# Changing a minibinder against a hemerythrin-like protein, one residue at a time

The target is a hemerythrin-like domain-containing protein from Micromonosporaceae: MAATPQYGVDYLDNIQQLERYAASDTREWRFSSGEEVWRSRLRQSVYALRDAFYAHVATTEGPTGLYRELCEAAPRLERRVGKLRRDSARLASAINLLLIRSEHARPEWVRRWSAELVAEMSRHREMGTELLYQAYVQDLGGET

The starting binder is a helical miniprotein of 72 residues: MNFNIILAAFKAFKELVKEKGYSKSQLKELAKKFTKYVKSLAEDDDDDSSSNNFFLKMFLESIKDLAEEAAK

Here is the predicted structure of the unmutated complex.
């Protein structure tokens, strides 16, 4: 059976890296300046996630992107695509708010909202995977 | 669906509370006005507790935290 296309693979590694920093044991960061090192590396992973997610948005939402092709071929998917577009805009804003706040916010706040962002981005990938499944099985994959 | 506007408003609020001369009560009132403004911009779609409320919760908490820090 041929592999089913997957949604959001291009930023999956970045989600996983942020998740690891958000969950990391403070014992790993107890040396002098450990909080500053942890904060710097967490913020680097969030910048990388932002860049990967922006590239993903450009390829899915762009004028020759995935969503345009799916909606032209299967107009009934427009509602699902609309939800994904709005969710993408919300996630992009949340990434930027995390970058702004993570510079000086308490580590507990940064850990909490990094973990929440990871969960929300995972849900976004699930929504996108479901879109592809609906398009492949019901509208674009044909009858079996 | 004005998330970019909401983020820009947060950045403006952050710069505003850095200015000297605001009393504790003035900072609370500014935070209330920003909260009300942001809530008026948020339009609910059919969602669970994580979809639309996630960013709003993060944002409102951030406004509150900045106002409290500035009031010290």
């Amino acid at each position: 059976m041929a592999a089913t296309p997957q949604y959001g693979v291009d930023y999956l590694d970045n989600i996983q890296q942020l998740e690891r920093y958000a969950a990391s044991d403070t014992r790993e960061w107890r040396f002098s300046s450990g909080e500053e090192v942890w904060r710097s590396r967490l913020r680097q992973s969030v910048y990388a996630l932002r860049d990967a997610f922006y590239a993903h948005v450009a390829t899915t939402e762009g004028p020759t992107g995935l969503y345009r092709e799916l909606c032209e071929a299967a107009p009934r998917l427009e509602r699902r695509v609309g939800k994904l577009r709005r969710d993408s805009a919300r996630l992009a804003s949340a990434i930027n708010l995390l970058l702004i706040r993570s510079e000086h916010a308490r580590p507990e706040w940064v850990r909490r909202w990094s973990a929440e962002l990871v969960a929300e981005m995972s849900r976004h990938r699930e929504m996108g995977t479901e879109l592809l499944y609906q398009a492949y099985v019901q509208d674009l994959g044909g009858e079996t | 669906m004005n998330f970019n506007i909401i983020l820009a408003a947060f950045k403006a609020f952050k710069e505003l509370v850095k200015e000297k001369g605001y009393s504790k009560s003035q900072l609370k009132e500014l935070a209330k006005k920003f909260t009300k403004y942001v809530k008026s911009l948020a339009e609910d779609d059919d969602d669970d507790s994580s979809s639309n409320n996630f960013f709003l919760k993060m944002f409102l908490e951030s406004i509150k935290d900045l106002a409290e820090e500035a009031a010290k």

The site lies on the target's helices. Ala94, Leu97, Leu98, Ile100, Trp109, Trp113 and Leu117 form a nonpolar patch, bordered by charged residues that include Arg90, Arg101, Arg112, Glu116 and Glu120. The binder faces it with its first and third helices.

Every structure and every effect on binding described here is a computed prediction, not a measurement. Each step makes one change to the parent sequence, meaning the best design so far, and is judged against it.

## Leucine in place of Phe10

What happens with leucine in place of Phe10, on the binder's first helix? Predicted binding stays about the same, and the parent sequence stands. The phenylalanine ring rests against the target's Leu97, Ile100 and Arg101. Leucine keeps the first two, while the binder's Leu66 takes up contact with Arg101. A smaller nonpolar side chain appears to be enough here.

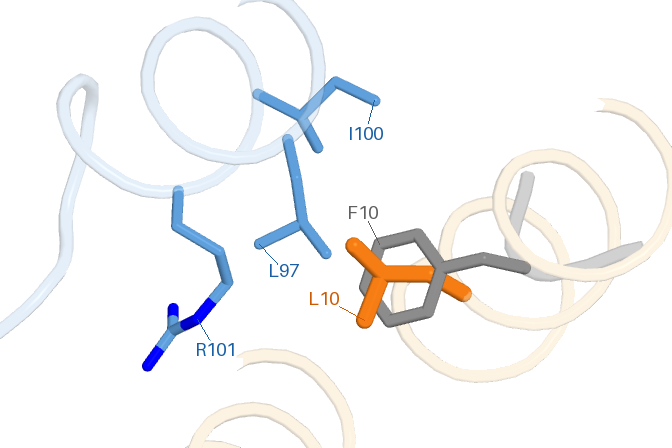
Leucine (orange) in place of Phe10 (gray), with the target's Leu97, Ile100 and Arg101 in blue. In every panel, a dashed line is a polar contact in that particular model; the description keeps to bonds found in a majority of the models.

## Glycine in place of Ser50

How does the binder fare with glycine in place of Ser50? It is neither a better nor a poorer predicted binder, so serine stays. At the start of the third helix, serine only grazes the target's Glu120 and Arg123, and glycine makes no lasting contact. There seems to be little to lose.

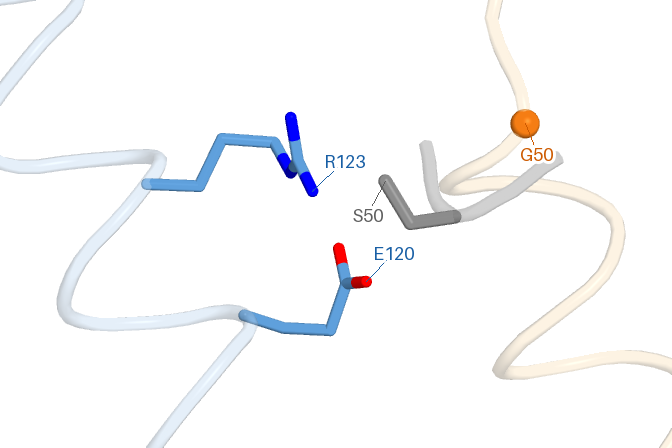
Glycine in place of Ser50, with the target's Glu120 and Arg123.

## Isoleucine in place of Glu61

What does isoleucine in place of Glu61 do, further along the third helix? It gives a far poorer predicted binder and is dropped. Glutamate forms a salt bridge with the target's Arg112, and both hydrogen-bonds to Trp113 and lies against it. Isoleucine can supply neither polar bond and only brushes the target's Trp109.

The binder also shifts, and its Phe54 loses the target's Ala94 and Leu117. This suggests that the glutamate helps position the whole helix.

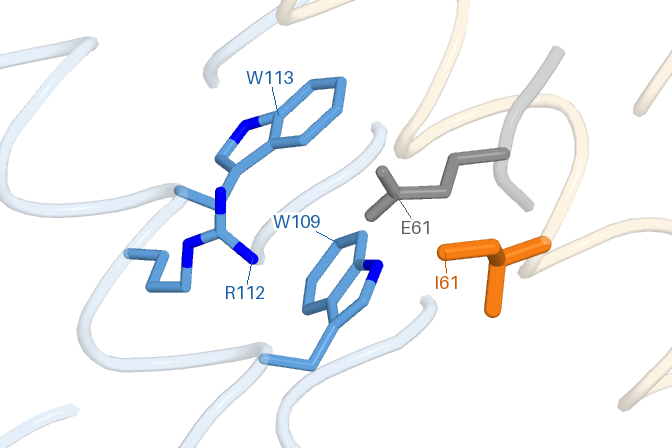
Isoleucine in place of Glu61, with the target's Trp109, Arg112 and Trp113.

## Proline in place of Met58

And proline in place of Met58, in the middle of that helix? The variant is a far poorer predicted binder, with no reliable placement on the target, and is discarded. Methionine reaches across the target's Ala94, Leu97, Leu98, Trp109 and Trp113. Proline is much shorter and lacks the backbone hydrogen that a helix uses for bonding, so it probably both empties the patch and distorts the helix.

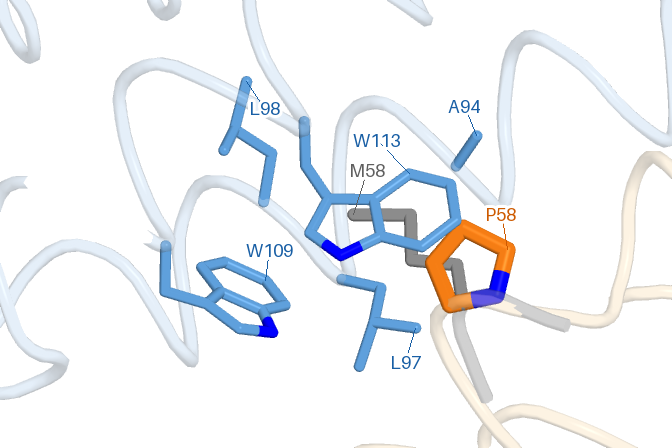
Proline in place of Met58, laid onto the earlier design's pose, with the target's Ala94, Leu97, Leu98, Trp109 and Trp113.

## Tyrosine in place of Phe34

What follows from tyrosine in place of Phe34, on the second helix? The prediction is essentially unchanged, and phenylalanine remains. Neither ring is in steady contact with the target, and the binder apparently accommodates the added hydroxyl.

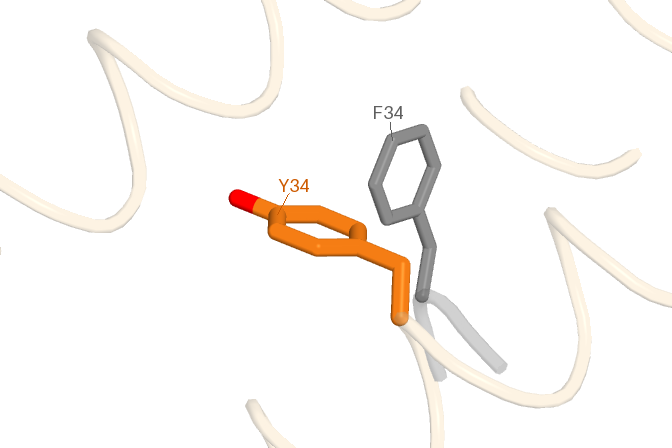
Tyrosine in place of Phe34, with no target residue close enough to draw.

## Methionine in place of Lys57

Does methionine in place of Lys57, on the third helix, help or hurt? It makes a far poorer predicted binder, so lysine stays. Lysine lies against the target's Trp113, with its positive charge near that of Arg112. Removing the charge while keeping a long side chain might seem helpful, yet the variant has no dependable bound arrangement. The contacts do not explain so large a loss.

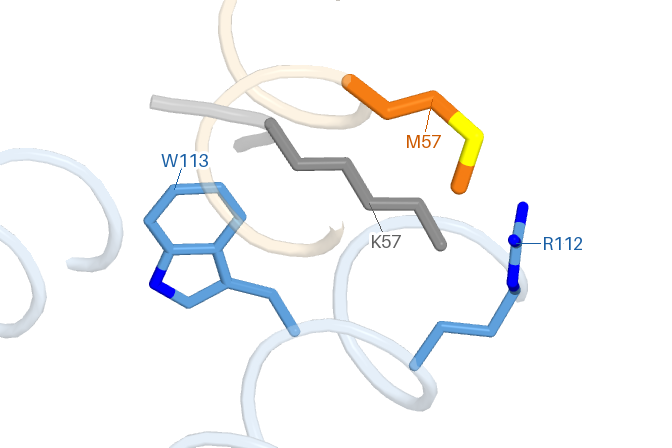
Methionine in place of Lys57, with the target's Arg112 and Trp113.

## Isoleucine in place of Met58

How does isoleucine in place of Met58 compare? The result is a far poorer predicted binder than the parent sequence, and methionine is retained. Isoleucine still meets the target's Leu97, Trp109 and Trp113 but misses Ala94 and Leu98, and the binder's Phe55 loses the target's Arg90. Nonpolar character alone seems insufficient: methionine's long, flexible chain probably reaches where one branched near the backbone cannot.

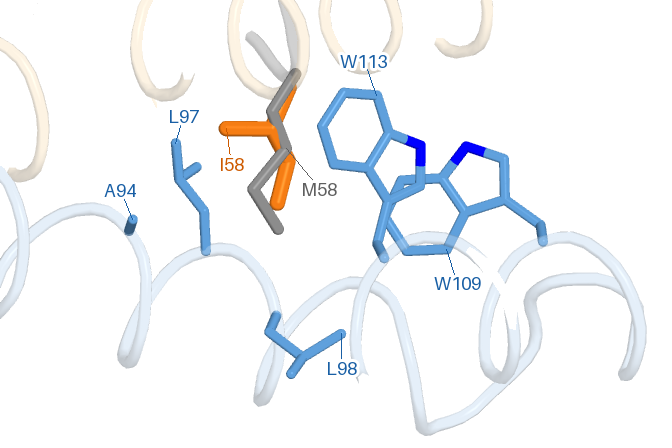
Isoleucine in place of Met58, with the target's Ala94, Leu97, Leu98, Trp109 and Trp113.

## Alanine in place of Asp46

What about alanine in place of Asp46, in the loop before the third helix? Predicted binding holds level, and the change is not carried forward. Neither residue touches the target consistently, so this particular charge appears dispensable.

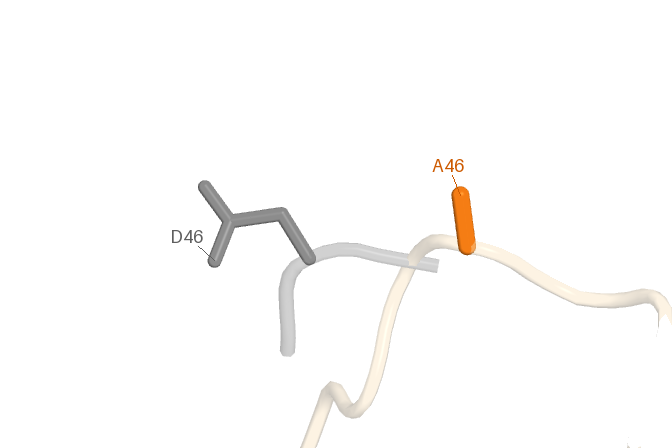
Alanine in place of Asp46, with the old binder laid onto the new pose and no target residue near enough to draw.

## Arginine in place of Leu7

What is the effect of arginine in place of Leu7, on the first helix? This is a poorer predicted binder, and leucine stays. Leucine sits against the target's Asn96 and Leu97, whereas arginine finds no steady partner. New hydrogen bonds appear elsewhere, but the binder's Lys11 loses the target's Ile100, and contacts with the target's Arg90 go too. A long, charged side chain probably suits the surface around Leu97 less well.

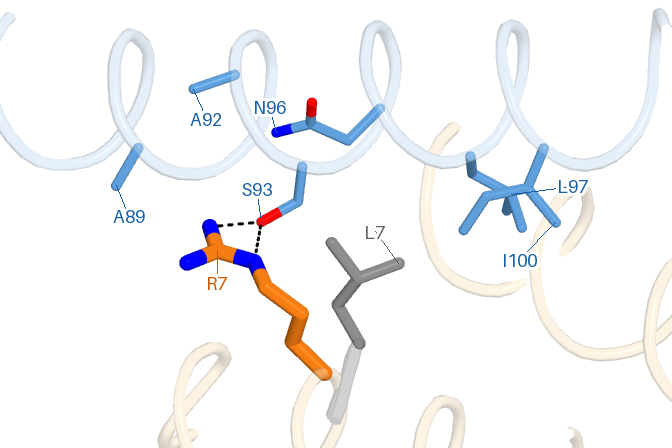
Arginine in place of Leu7, with target residues including Ser93, Asn96, Leu97 and Ile100.

## Leucine in place of Phe55

What happens with leucine in place of Phe55, on the third helix? The design is a far better predicted binder and becomes the parent sequence. Leucine touches the same target residues as the ring: Arg90, Ser93 and Ala94.

The differences lie nearby. The binder's Asp47 gains a salt bridge with the target's Arg90, and its Ser51 trades a backbone hydrogen bond with Arg90 for a hydrogen bond to the target's Asp87. The smaller side chain may fit this surface more easily, letting neighboring polar groups pair up.

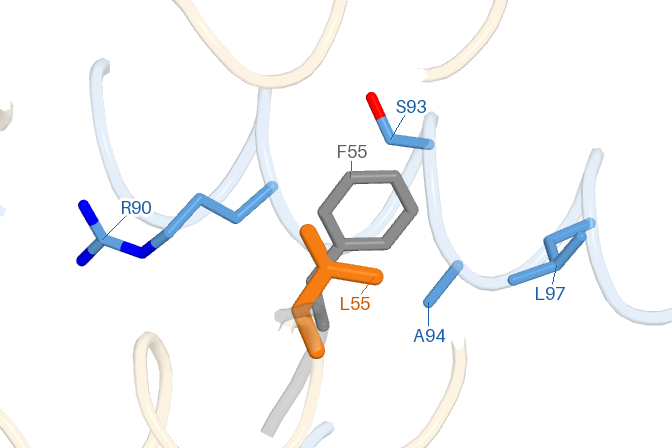
Leucine in place of Phe55, with the target's Arg90, Ser93, Ala94 and Leu97.

## Alanine in place of Phe59

One turn along, what does alanine in place of Phe59 do? It leaves predicted binding about equal to that of the new parent sequence and is not adopted. The ring leans on the target's Leu97, which alanine scarcely reaches. The binder's Asp47 and Ser51 lose polar bonds, while its Phe3 gains contacts with the target's Arg86, Ala89 and Ser93. These gains and losses may cancel.

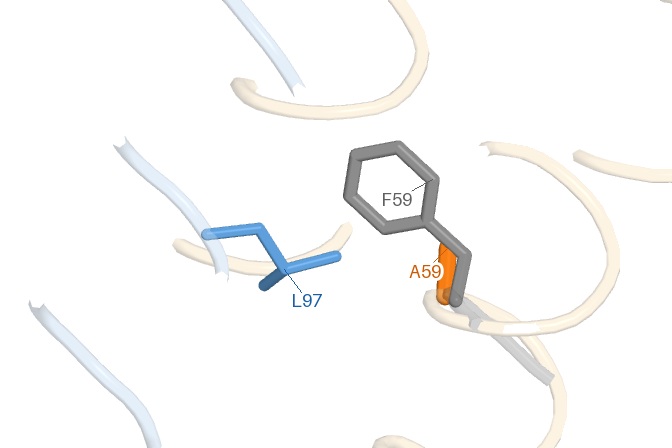
Alanine in place of Phe59, with the target's Leu97.

## Valine in place of Lys57

How does valine in place of Lys57 turn out? It yields a far poorer predicted binder that cannot be placed on the target with confidence, and it is set aside. Valine is short, branched and less favorable in helices, so it may be unable to lie along the target's Trp113 as lysine does. Since methionine also fares badly, though, length is unlikely to be the whole explanation.

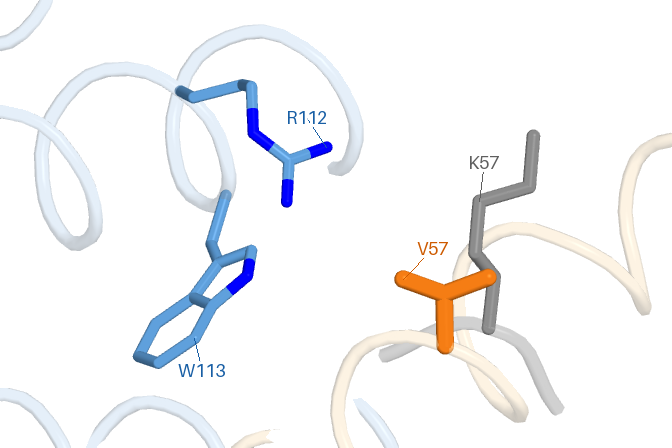
Valine in place of Lys57, with the target's Arg112 and Trp113.

## Serine in place of Thr35

What comes of serine in place of Thr35, on the second helix? A better predicted binder results, and the parent sequence now carries both Ser35 and Leu55. Neither threonine nor serine has a lasting target contact here.

Elsewhere, the binder's Ser50 and Ser51 gain hydrogen bonds to the target's Glu120, its Asn52 settles against the target's Arg90, and its Lys57 is no longer close to the target's Arg112. The effect is presumably indirect, perhaps a small adjustment between the binder's helices, but the contacts do not show how it arises.

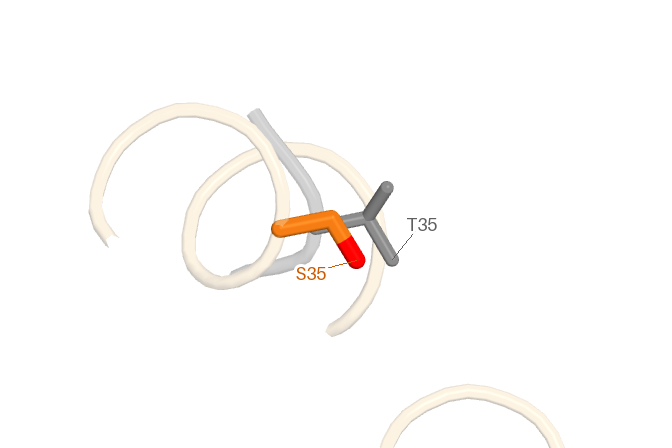
Serine in place of Thr35, with no target residue close enough to draw.

## Leucine in place of Phe54

And leucine in place of Phe54, on the third helix? This variant is a far poorer predicted binder, so the ring is kept. Phenylalanine spans the target's Ala94, Trp113, Glu116, Leu117 and Glu120. Leucine loses Ala94 and Trp113, and the binder's Lys57 also leaves Trp113, although it gains a salt bridge with Glu116.

The broad ring seems necessary to bridge the two target helices. The same exchange thus has opposite outcomes at neighboring positions 54 and 55.

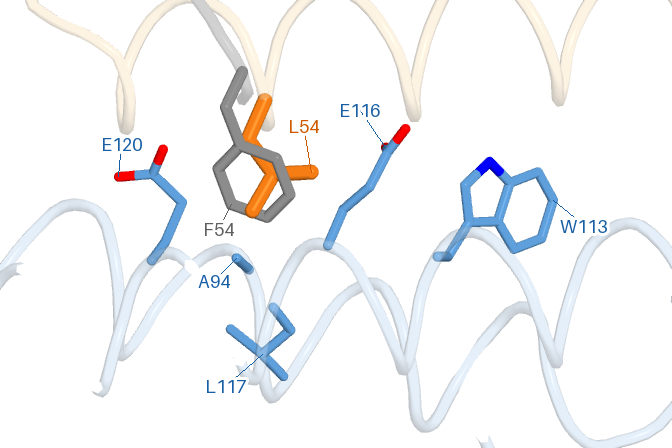
Leucine in place of Phe54, with the target's Ala94, Trp113, Glu116, Leu117 and Glu120.

## Glycine in place of Phe3

What does glycine in place of Phe3 do at the start of the first helix? It makes a poorer predicted binder and is not kept. The ring's contact with the target's Arg90 gives way to a backbone hydrogen bond with Ser93. The binder's Phe10 gains the target's Ile100, but its Phe59 loses Leu97 and its Ser62 loses a hydrogen bond to Arg101. Both the missing ring and glycine's flexibility may contribute.

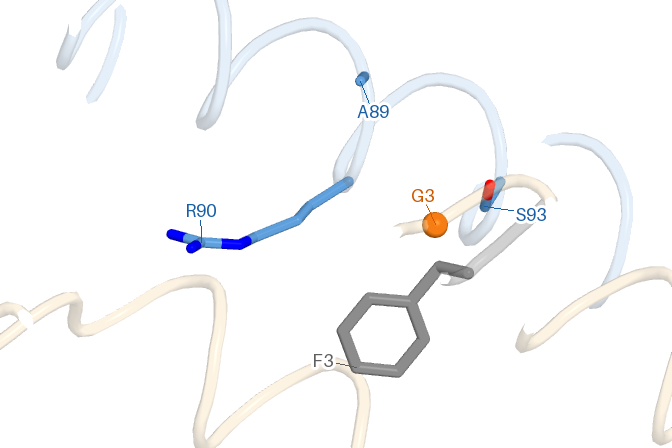
Glycine in place of Phe3, with the target's Ala89, Arg90 and Ser93.

## Aspartate in place of Phe10

How does the design respond to aspartate in place of Phe10? It becomes a far poorer predicted binder, and phenylalanine stays. In the parent sequence the ring meets the target's Leu97 and Arg101. Aspartate keeps only Leu97 and forms no salt bridge with Arg101, while the binder's Phe3, Lys11 and Lys14 lose contacts along the same helix. Since leucine is tolerated earlier, the likely problem is a charge against a nonpolar surface.

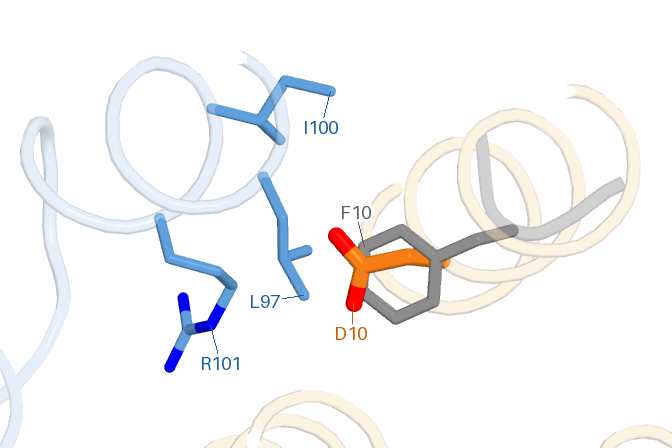
Aspartate in place of Phe10, with the target's Leu97, Ile100 and Arg101.

## Serine in place of Lys57

What about serine in place of Lys57? The outcome is a far poorer predicted binder, leaving the parent sequence as it is. Lysine rests on the target's Trp113, while serine holds no steady contact, and the binder's Phe10, Lys14 and Ser49 lose contacts too. Methionine, valine and serine all lack lysine's combination of a long chain and a charged tip, which may be what this position needs.

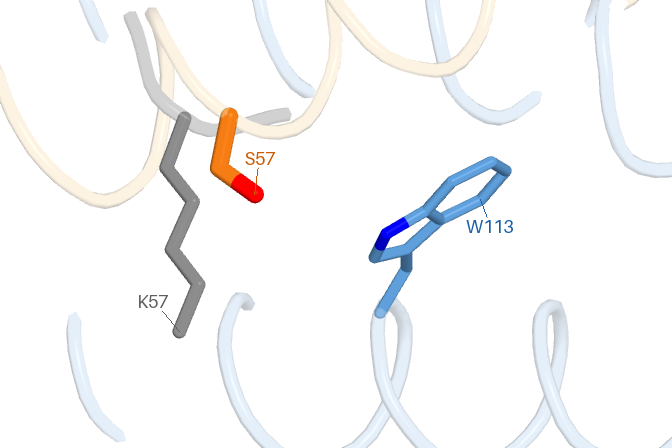
Serine in place of Lys57, with the target's Trp113.

## The design with Ser35 and Leu55

The best design has serine in place of Thr35 and leucine in place of Phe55: MNFNIILAAFKAFKELVKEKGYSKSQLKELAKKFSKYVKSLAEDDDDDSSSNNFLLKMFLESIKDLAEEAAK

It is a far better predicted binder than the start, and its interface is modelled with confidence.

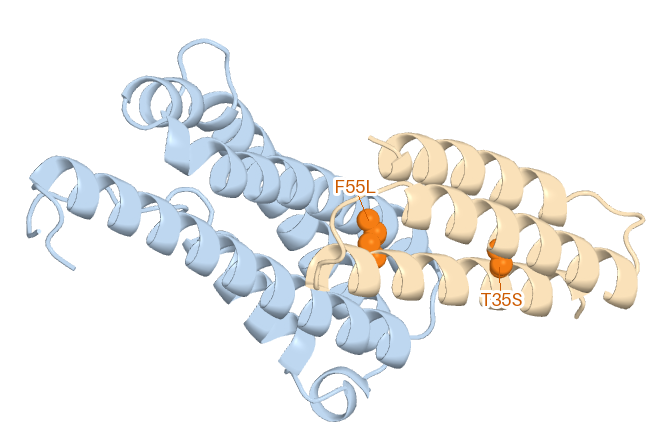
The whole final complex, with the target pale blue, the binder pale orange, and Ser35 and Leu55 as orange spheres.

## What this target wants from a binder

The predictions favor a third helix with a broad aromatic ring at position 54 and a long, flexible methionine at 58, covering the target's patch around Ala94 and Trp113. At 55, leucine is preferred to phenylalanine. Beside this core they favor Lys57 against the target's Trp113, and Glu61 bonded to its Arg112 and Trp113.

On the first helix, they favor nonpolar side chains at positions 3, 7 and 10. Polar groups line the modelled edges, though their individual contributions are untested: the binder's Asp45 and Asp47 pair with the target's Arg90, and its Ser62 and Asp65 with Arg101. Away from the interface, serine is preferred to threonine at 35.

The predictions argue against charge at 7 or 10, glycine at 3, a smaller side chain at 54, proline or isoleucine at 58, and uncharged replacements for Lys57 or Glu61.